# Minibinder design against ribonuclease P protein component 4

The target is ribonuclease P protein component 4 from a Candidatus Methanomethylophilaceae archaeon.

Target sequence: MSKRSSYKRKAEKVSKIAEERIGILTELAVVALRSGKKDRAARYVDISLRICRKTKVKMPKDFPFCKECLMPLIPGYNERVRVCREKVICTCDNCGNIKRIPYIREKRT

Starting minibinder: SNYDFFDFEDLMSFSPEEFIAVFELQDEYDLPDKIAMMIAKYAHENSKSAEEFIKIFKKMAKLYEKIDKLQNQ

In silico complex, binder last:
């Protein structure tokens, strides 16, 4: 096995472990949030982000969280979602942070 | 609490079962973050399985609760 092939295999193993750890933490964060333990939820998201920085793995795209307070965001529970003609406006109920997502979709008129 | 005290290498060295147990047991025993990490590191170093890890963690968590009660009497 070439040195280059061995090095790539080690990096893939670390990335798989990191993805597993982040998956566990993001699930625990939602559970903590729903149990009213906001500080625990934010801590688990913070740890997930630290793993991302160390391993270059990205946070799951299907796990929305507030970039300001690190709270997991669950629409209708702790996130207000408003749809305008050209954007989606999301507001974090914990800290008031506002996120605007372009909603570009060809419509039939 | 202080989010910077977790050691990344310790977090990556636990088995999946140990990793889940650390956070679930911390919540069950309401352990401060530093105490939970200290107990987790000790249990990991002194166990050969996730079952031993959990047993040691619980024993130390209960000891912490007893010491904490005595210091607050």
């Amino acid at each position: 096995m070439s040195k280059r092939s061995s090095y790539k295999r080690k990096a893939e193993k670390v990335s798989k472990i990191a993805e597993e750890r982040i998956g566990i933490l993001t699930e625990l964060a939602v559970v903590a949030l729903r149990s009213g333990k906001k500080d625990r939820a934010a801590r688990y998201v913070d740890i997930s982000l630290r793993i991302c920085r160390k391993t270059k793995v990205k946070m799951p795209k299907d796990f929305p969280f507030c970039k300001e307070c690190l709270m997991p965001l669950i629409p209708g529970y702790n996130e207000r979602v408003r749809v305008c003609r050209e954007k989606v406006i999301c507001t974090c109920d914990n800290c008031g942070n506002i996120k605007r997502i372009p909603y570009i979709r060809e419509k039939r008129t | 609490s202080n989010y910077d005290f977790f050691d990344f290498e310790d977090l990556m060295s636990f088995s999946p079962e140990e990793f889940i147990a650390v956070f679930e047991l911390q919540d069950e025993y309401d352990l401060p973050d530093k105490i939970a990490m200290m107990i987790a590191k000790y249990a990991h170093e002194n166990s050969k399985s996730a079952e031993e890890f959990i047993k040691i963690f619980k024993k130390m968590a209960k000891l912490y609760e007893k010491i904490d009660k005595l210091q607050n009497q």

All structures and binding outcomes here are computed predictions, not measurements.

## Helix 2 and the target's hydrophobic patch

The first trial is F23L. Phe23, in the binder's second helix, rests against the target's Leu25, Leu28, Tyr44 and Ile47. With F23L in place, predicted binding stays about level. Leu23 loses Ile47 but keeps the rest and adds a backbone hydrogen bond to Tyr44, while the binder's Gln26 leaves the target's Arg40. Leucine apparently covers enough of the patch in this pose, but the starting design remains the best so far.

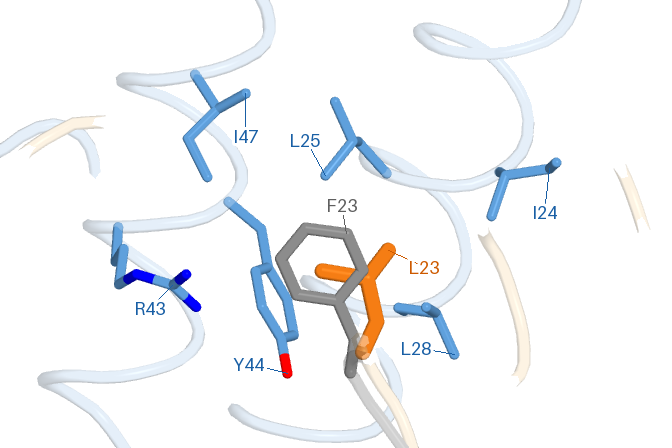
F23L beside target Ile24, Leu25, Leu28, Arg43, Tyr44 and Ile47, with the old side chain gray, the new one orange and target residues blue. These views use one predicted model apiece and draw its polar contacts as dashes; the description keeps to bonds found in a majority of the models.

F19L makes the same substitution one turn earlier, where Phe19 lies against the target's Arg21, Ile24 and Leu25. The mutant's predicted binding is diminished, and it is not kept. The model cannot place it reliably, so there are no new contacts to read. Leucine may lack the ring's reach and flat face.

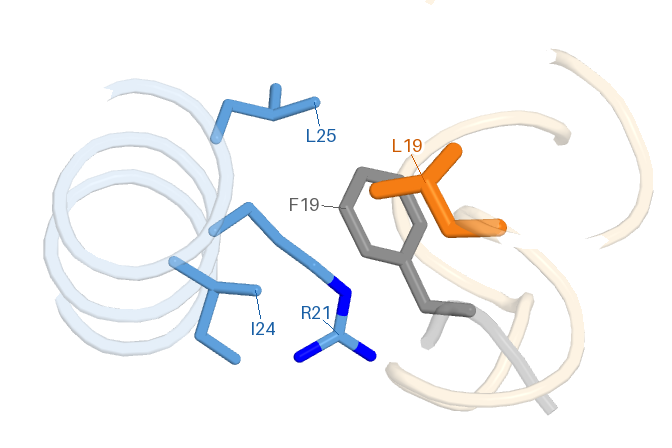
F19L with target Arg21, Ile24 and Leu25.

P16N replaces a proline early in helix 2 that touches the target's Glu20. This variant is predicted to bind far better and becomes the best design so far. Asn16 hydrogen-bonds to Glu20 and Arg21 and touches Ile24. The binder also shifts: its Phe6 gains the target's Arg50, Met12 gains Val14, and Phe19 trades Ile24 for Ile51, while Tyr3 leaves Arg43 and Phe8 leaves Lys54. An amide both donates and accepts hydrogen bonds, which probably suits the neighboring acidic and basic side chains.

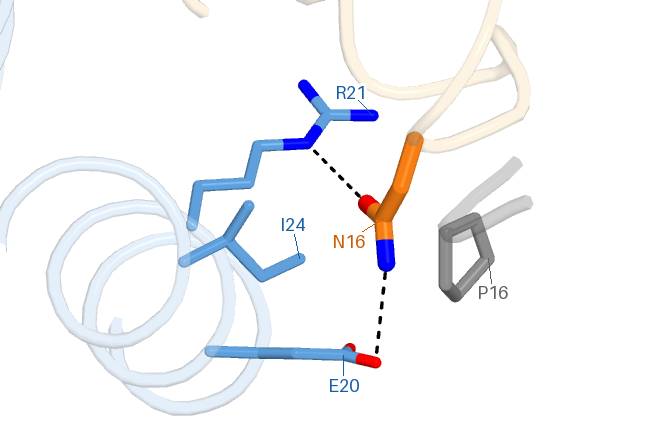
P16N with target Glu20, Arg21 and Ile24.

F23N is tried on the P16N design, where Phe23 contacts the target's Ile47. On this prediction, binding would be far weaker, and Phe23 stays. No dependable pose emerges. Since leucine was tolerated earlier, the likely problem is putting a small polar group against a nonpolar surface.

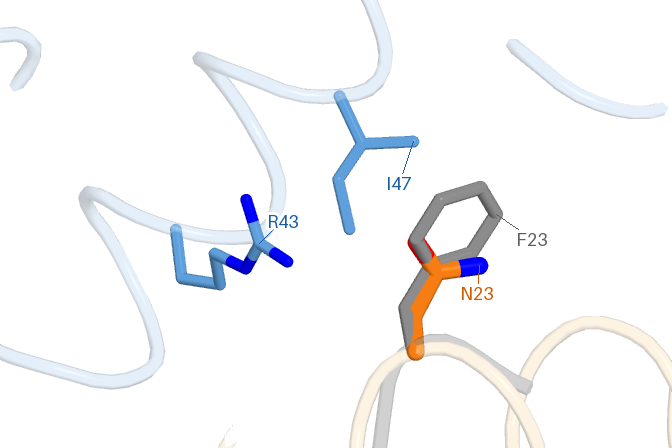
F23N laid onto the earlier design's pose, with target Arg43 and Ile47.

## The N-terminal loop

F6L changes a loop residue that lies on the target's Arg50 and Ile51 and hydrogen-bonds through its backbone to Lys54. With this mutation, predicted binding holds roughly steady, and P16N alone remains the best design so far. Leu6 makes no lasting contact, but the binder's adjacent Phe5 moves onto Arg50. The loop may be flexible enough for one ring to stand in for another.

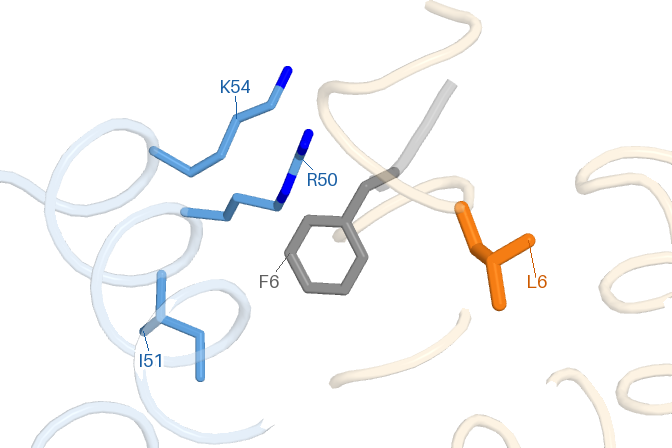
F6L with target Arg50, Ile51 and Lys54.

## Helix 2 around the target's Arg21

F19L is tried again, now in the P16N design, where Phe19 touches the target's Arg21 and Ile51. The mutant's modelled binding is greatly diminished, and it is set aside. Again the complex has no trustworthy pose, suggesting that Asn16 cannot make up for the missing ring.

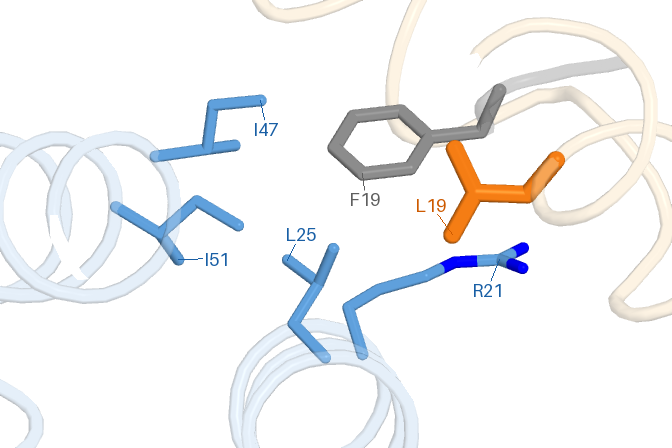
F19L with target Arg21, Leu25, Ile47 and Ile51.

N16S shortens the residue that hydrogen-bonds to the target's Glu20 and Arg21 and touches Ile24. This variant is predicted to bind far worse, so Asn16 is retained. Ser16 holds only Glu20. The pose shifts and several contacts revert: the binder's Phe19 leaves Ile51 for Ile24 and Leu25, Phe8 returns to Lys54, and Phe6 and Met12 lose Arg50 and Val14. Polarity alone seems insufficient, perhaps because serine is too short to engage both charged partners.

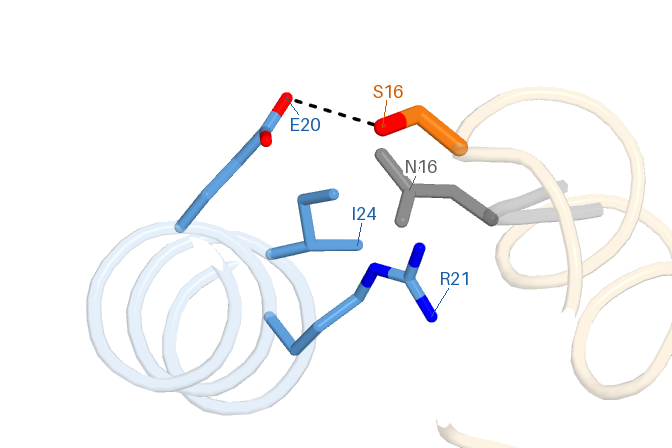
N16S with target Glu20, Arg21 and Ile24.

F19V puts a small, branched side chain in place of the ring that contacts the target's Arg21 and Ile51. The prediction is much weaker binding, and the mutation is dropped. The model finds no convincing placement. Valine is nonpolar but offers even less surface than leucine, and it is less favorable in a helix.

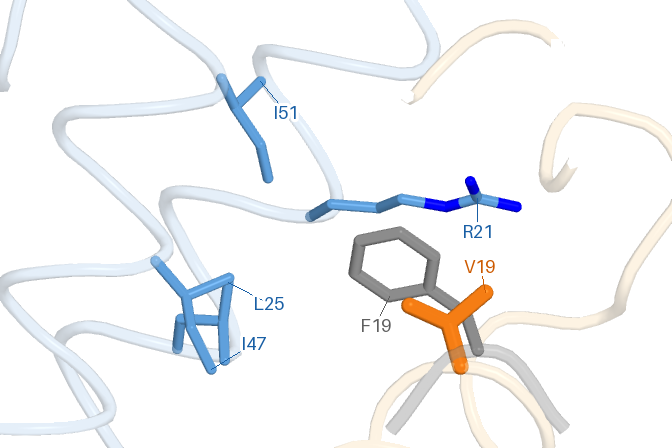
F19V with target Arg21, Leu25, Ile47 and Ile51.

F19N puts an amide at the same site, again replacing the ring against Arg21 and Ile51. With F19N in place, predicted binding falls sharply, leaving P16N the best design so far. The pose is once more uncertain. Smaller polar and nonpolar residues both fare poorly, which points to a need for the ring's size or its ability to lie along an arginine.

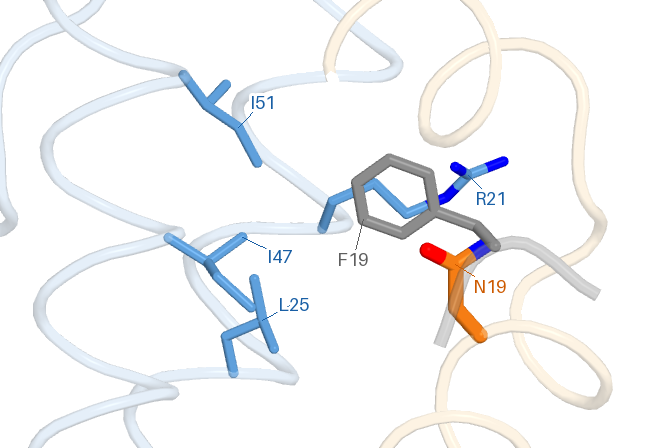
F19N with target Arg21, Leu25, Ile47 and Ile51.

## Helix 2 near the target's Arg40 and Arg43

D27S removes an aspartate that forms salt bridges with the target's Arg40 and Arg43. The mutant's predicted binding is enhanced, making P16N/D27S the best design so far. Ser27 only grazes Leu28, Val31 and Arg40, but the binder settles differently. Its Phe8 gains Arg50, Met12 gains Ile51, and Glu9 forms a salt bridge with Lys54. Meanwhile Phe6 leaves Arg50, Phe8 leaves Thr55, and Leu11 loses a backbone hydrogen bond to Arg21. Serine's own contacts do not explain the gain; giving up the salt bridges may free helix 1 to seat better.

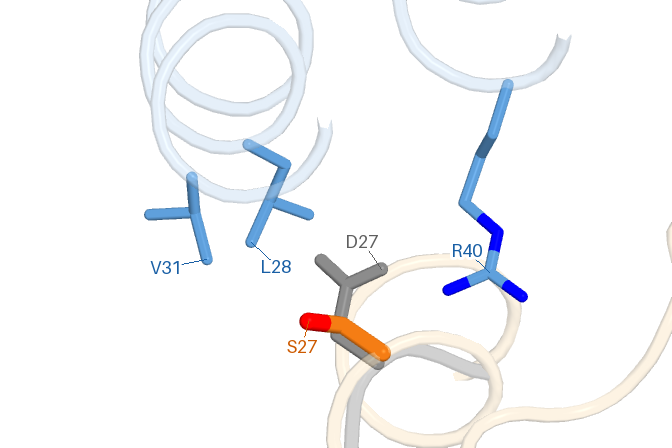
D27S with target Leu28, Val31 and Arg40, the old binder laid onto the new pose.

## Helices 1 and 2 along the target's Arg21 and Ile51

N16F, made on P16N/D27S, swaps the amide that hydrogen-bonds to the target's Glu20 and Arg21 for a ring. This variant is expected to bind far worse and is not carried forward. Phe16 spreads across Arg21, Ile24, Leu25 and Leu28 without those hydrogen bonds. In the shifted pose, the binder's Phe8 trades Arg50 for Lys54 and Met12 gains Ile17 and Ala18, but Glu9 loses its salt bridge and Phe19 leaves Leu25. Added nonpolar contact apparently cannot replace asparagine's pairing, and the new ring may displace Phe19.

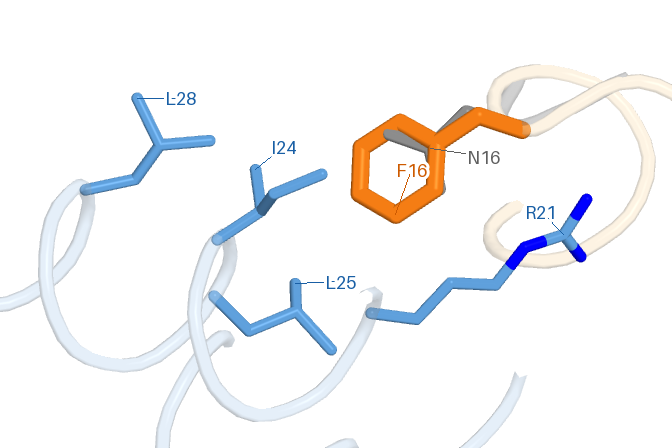
N16F with target Arg21, Ile24, Leu25 and Leu28, the old binder laid onto the new pose.

F8D introduces a charge in helix 1, where Phe8 sits against the target's Ile47, Arg50 and Ile51. On this prediction, binding would be far weaker, so Phe8 stays. Asp8 forms salt bridges with Arg50 and Lys54, and the backbone of the binder's Phe6 hydrogen-bonds to Arg50. However, position 8 loses both isoleucines, and the binder's Met12 also leaves Ile51. Exposed ion pairs probably do not repay that loss of hydrophobic cover.

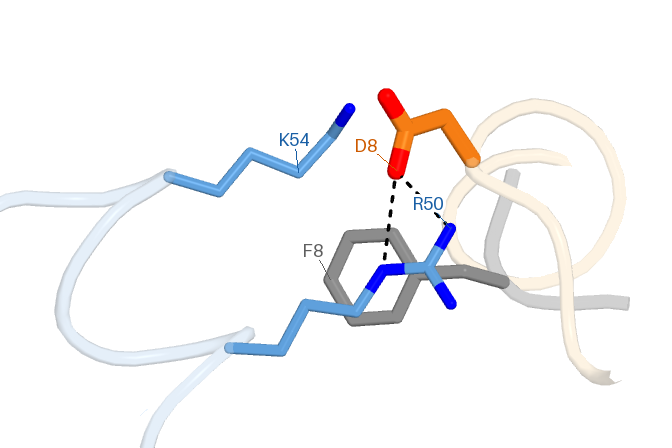
F8D with target Arg50 and Lys54, the old binder laid onto the new pose.

F19L is now tested on P16N/D27S, where Phe19 contacts the target's Arg21 and Leu25. With leucine in place, predicted binding drops steeply, and the mutation is rejected. No reliable pose is found. Phe19's partners vary between designs, but Arg21 is always among them, so the ring's contact with that arginine may be what matters most.

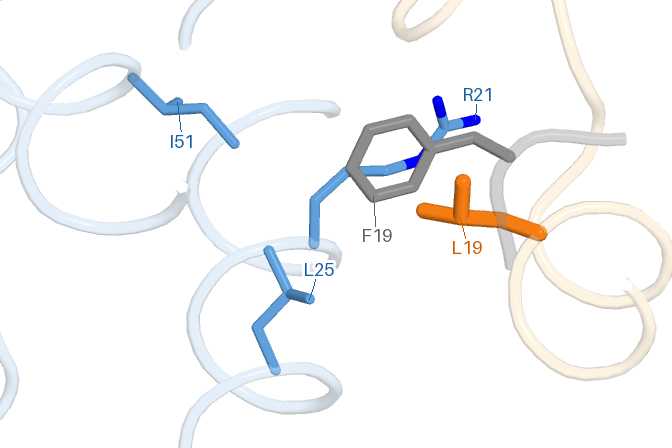
F19L with target Arg21, Leu25 and Ile51.

## Helix 2 and its flanking loops

D30E lengthens an acidic residue in the loop after helix 2, where Asp30 forms salt bridges with the target's Lys37 and Arg40. The mutant's computed binding is greatly diminished, and Asp30 is kept. Glu30 pairs with Lys37 alone. The binder's Phe8 gains Lys54, but Ile20 leaves the target's Glu20 and Gln26 no longer rests on Tyr44. The charge is unchanged, so the extra methylene probably misplaces the carboxylate for Arg40.

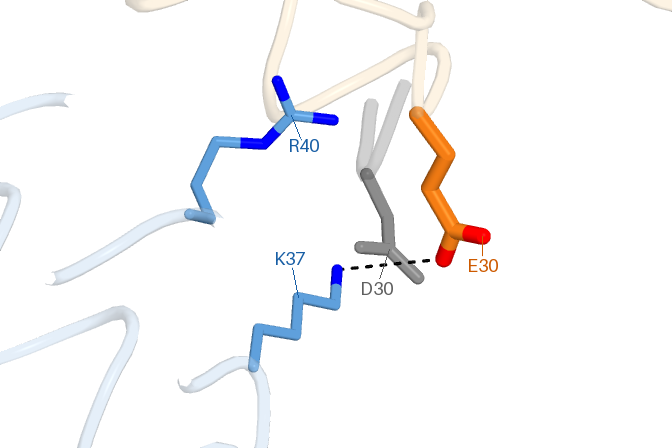
D30E with target Lys37 and Arg40.

F23I replaces the ring that, in this design, covers the target's Leu25, Tyr44 and Ile47. This variant is predicted to bind far worse, and P16N/D27S remains the best design so far. Ile23 keeps Tyr44 and Ile47 but loses Leu25. The binder shifts, bringing Phe6 onto Ile47 and moving Phe8 from Arg50 to Lys54 and Thr55, while Glu9 loses Lys54 and Met12 loses Ile51. Isoleucine branches close to the backbone and may fit less well than leucine did, although leucine was tested only in the starting design.

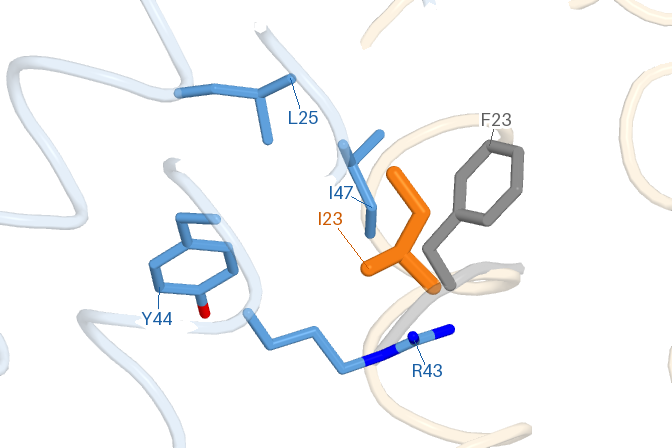
F23I with target Leu25, Arg43, Tyr44 and Ile47, the old binder laid onto the new pose.

F14L alters the loop before helix 2, where Phe14 hydrogen-bonds to the target's Arg21 through its backbone. The prediction is stronger binding, and the mutation is kept. Leu14 makes the same backbone bond, so the contacts do not explain the gain. An effect on the binder's own loop shape is possible.

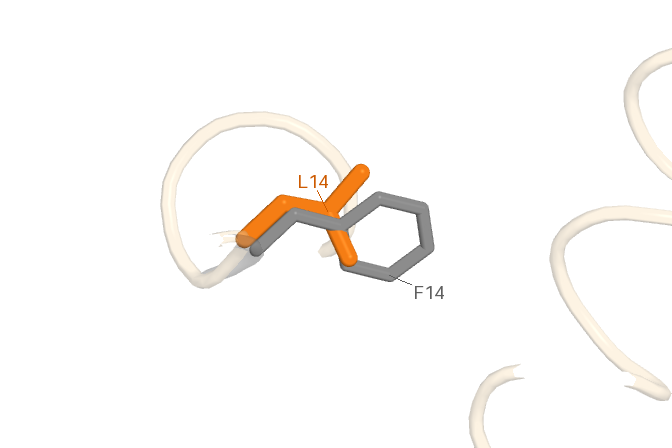
F14L, with no target residue close enough to be drawn.

## What the target favors

The best design overall is F14L/P16N/D27S. It is predicted to bind far better than the starting design, with a confidently modelled interface.

Final sequence: SNYDFFDFEDLMSLSNEEFIAVFELQSEYDLPDKIAMMIAKYAHENSKSAEEFIKIFKKMAKLYEKIDKLQNQ

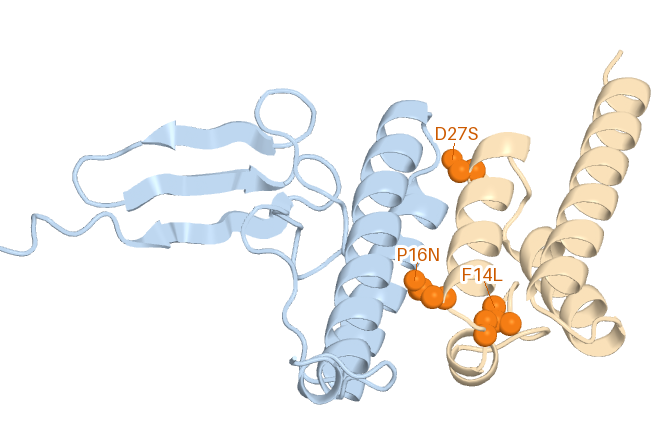
The whole final complex, with the target pale blue, the binder pale orange and side chains that differ from the start as orange spheres.

The predictions favor a hydrophobic center built from the binder's Phe8, against the target's Ile47, Arg50 and Ile51; Phe19, against Arg21 and Leu25; and Phe23, against Leu25, Tyr44 and Ile47. Position 19 tolerates none of the smaller residues tried. Position 23 accepts leucine in the starting design, but neither asparagine nor isoleucine in later ones. Position 6 is more forgiving.

Around that center, the predictions favor closely fitted polar side chains: Asn16 for the target's Glu20 and Arg21, and Asp30 for Lys37 and Arg40. They also prefer serine to aspartate at binder position 27 and leucine to phenylalanine at 14, for less clear reasons. The binder's Tyr3, Glu9, Met12, Ile20, Gln26, Leu31, Asp33 and Met37 also contact the target but are untested.

The changes to avoid, on these predictions, are shrinking Phe19, replacing Asn16 with serine or phenylalanine, lengthening Asp30, and trading hydrophobic cover for polar groups at positions 8 and 23. Although this face of the target is rich in arginine and lysine, an added salt bridge does not by itself improve predicted binding.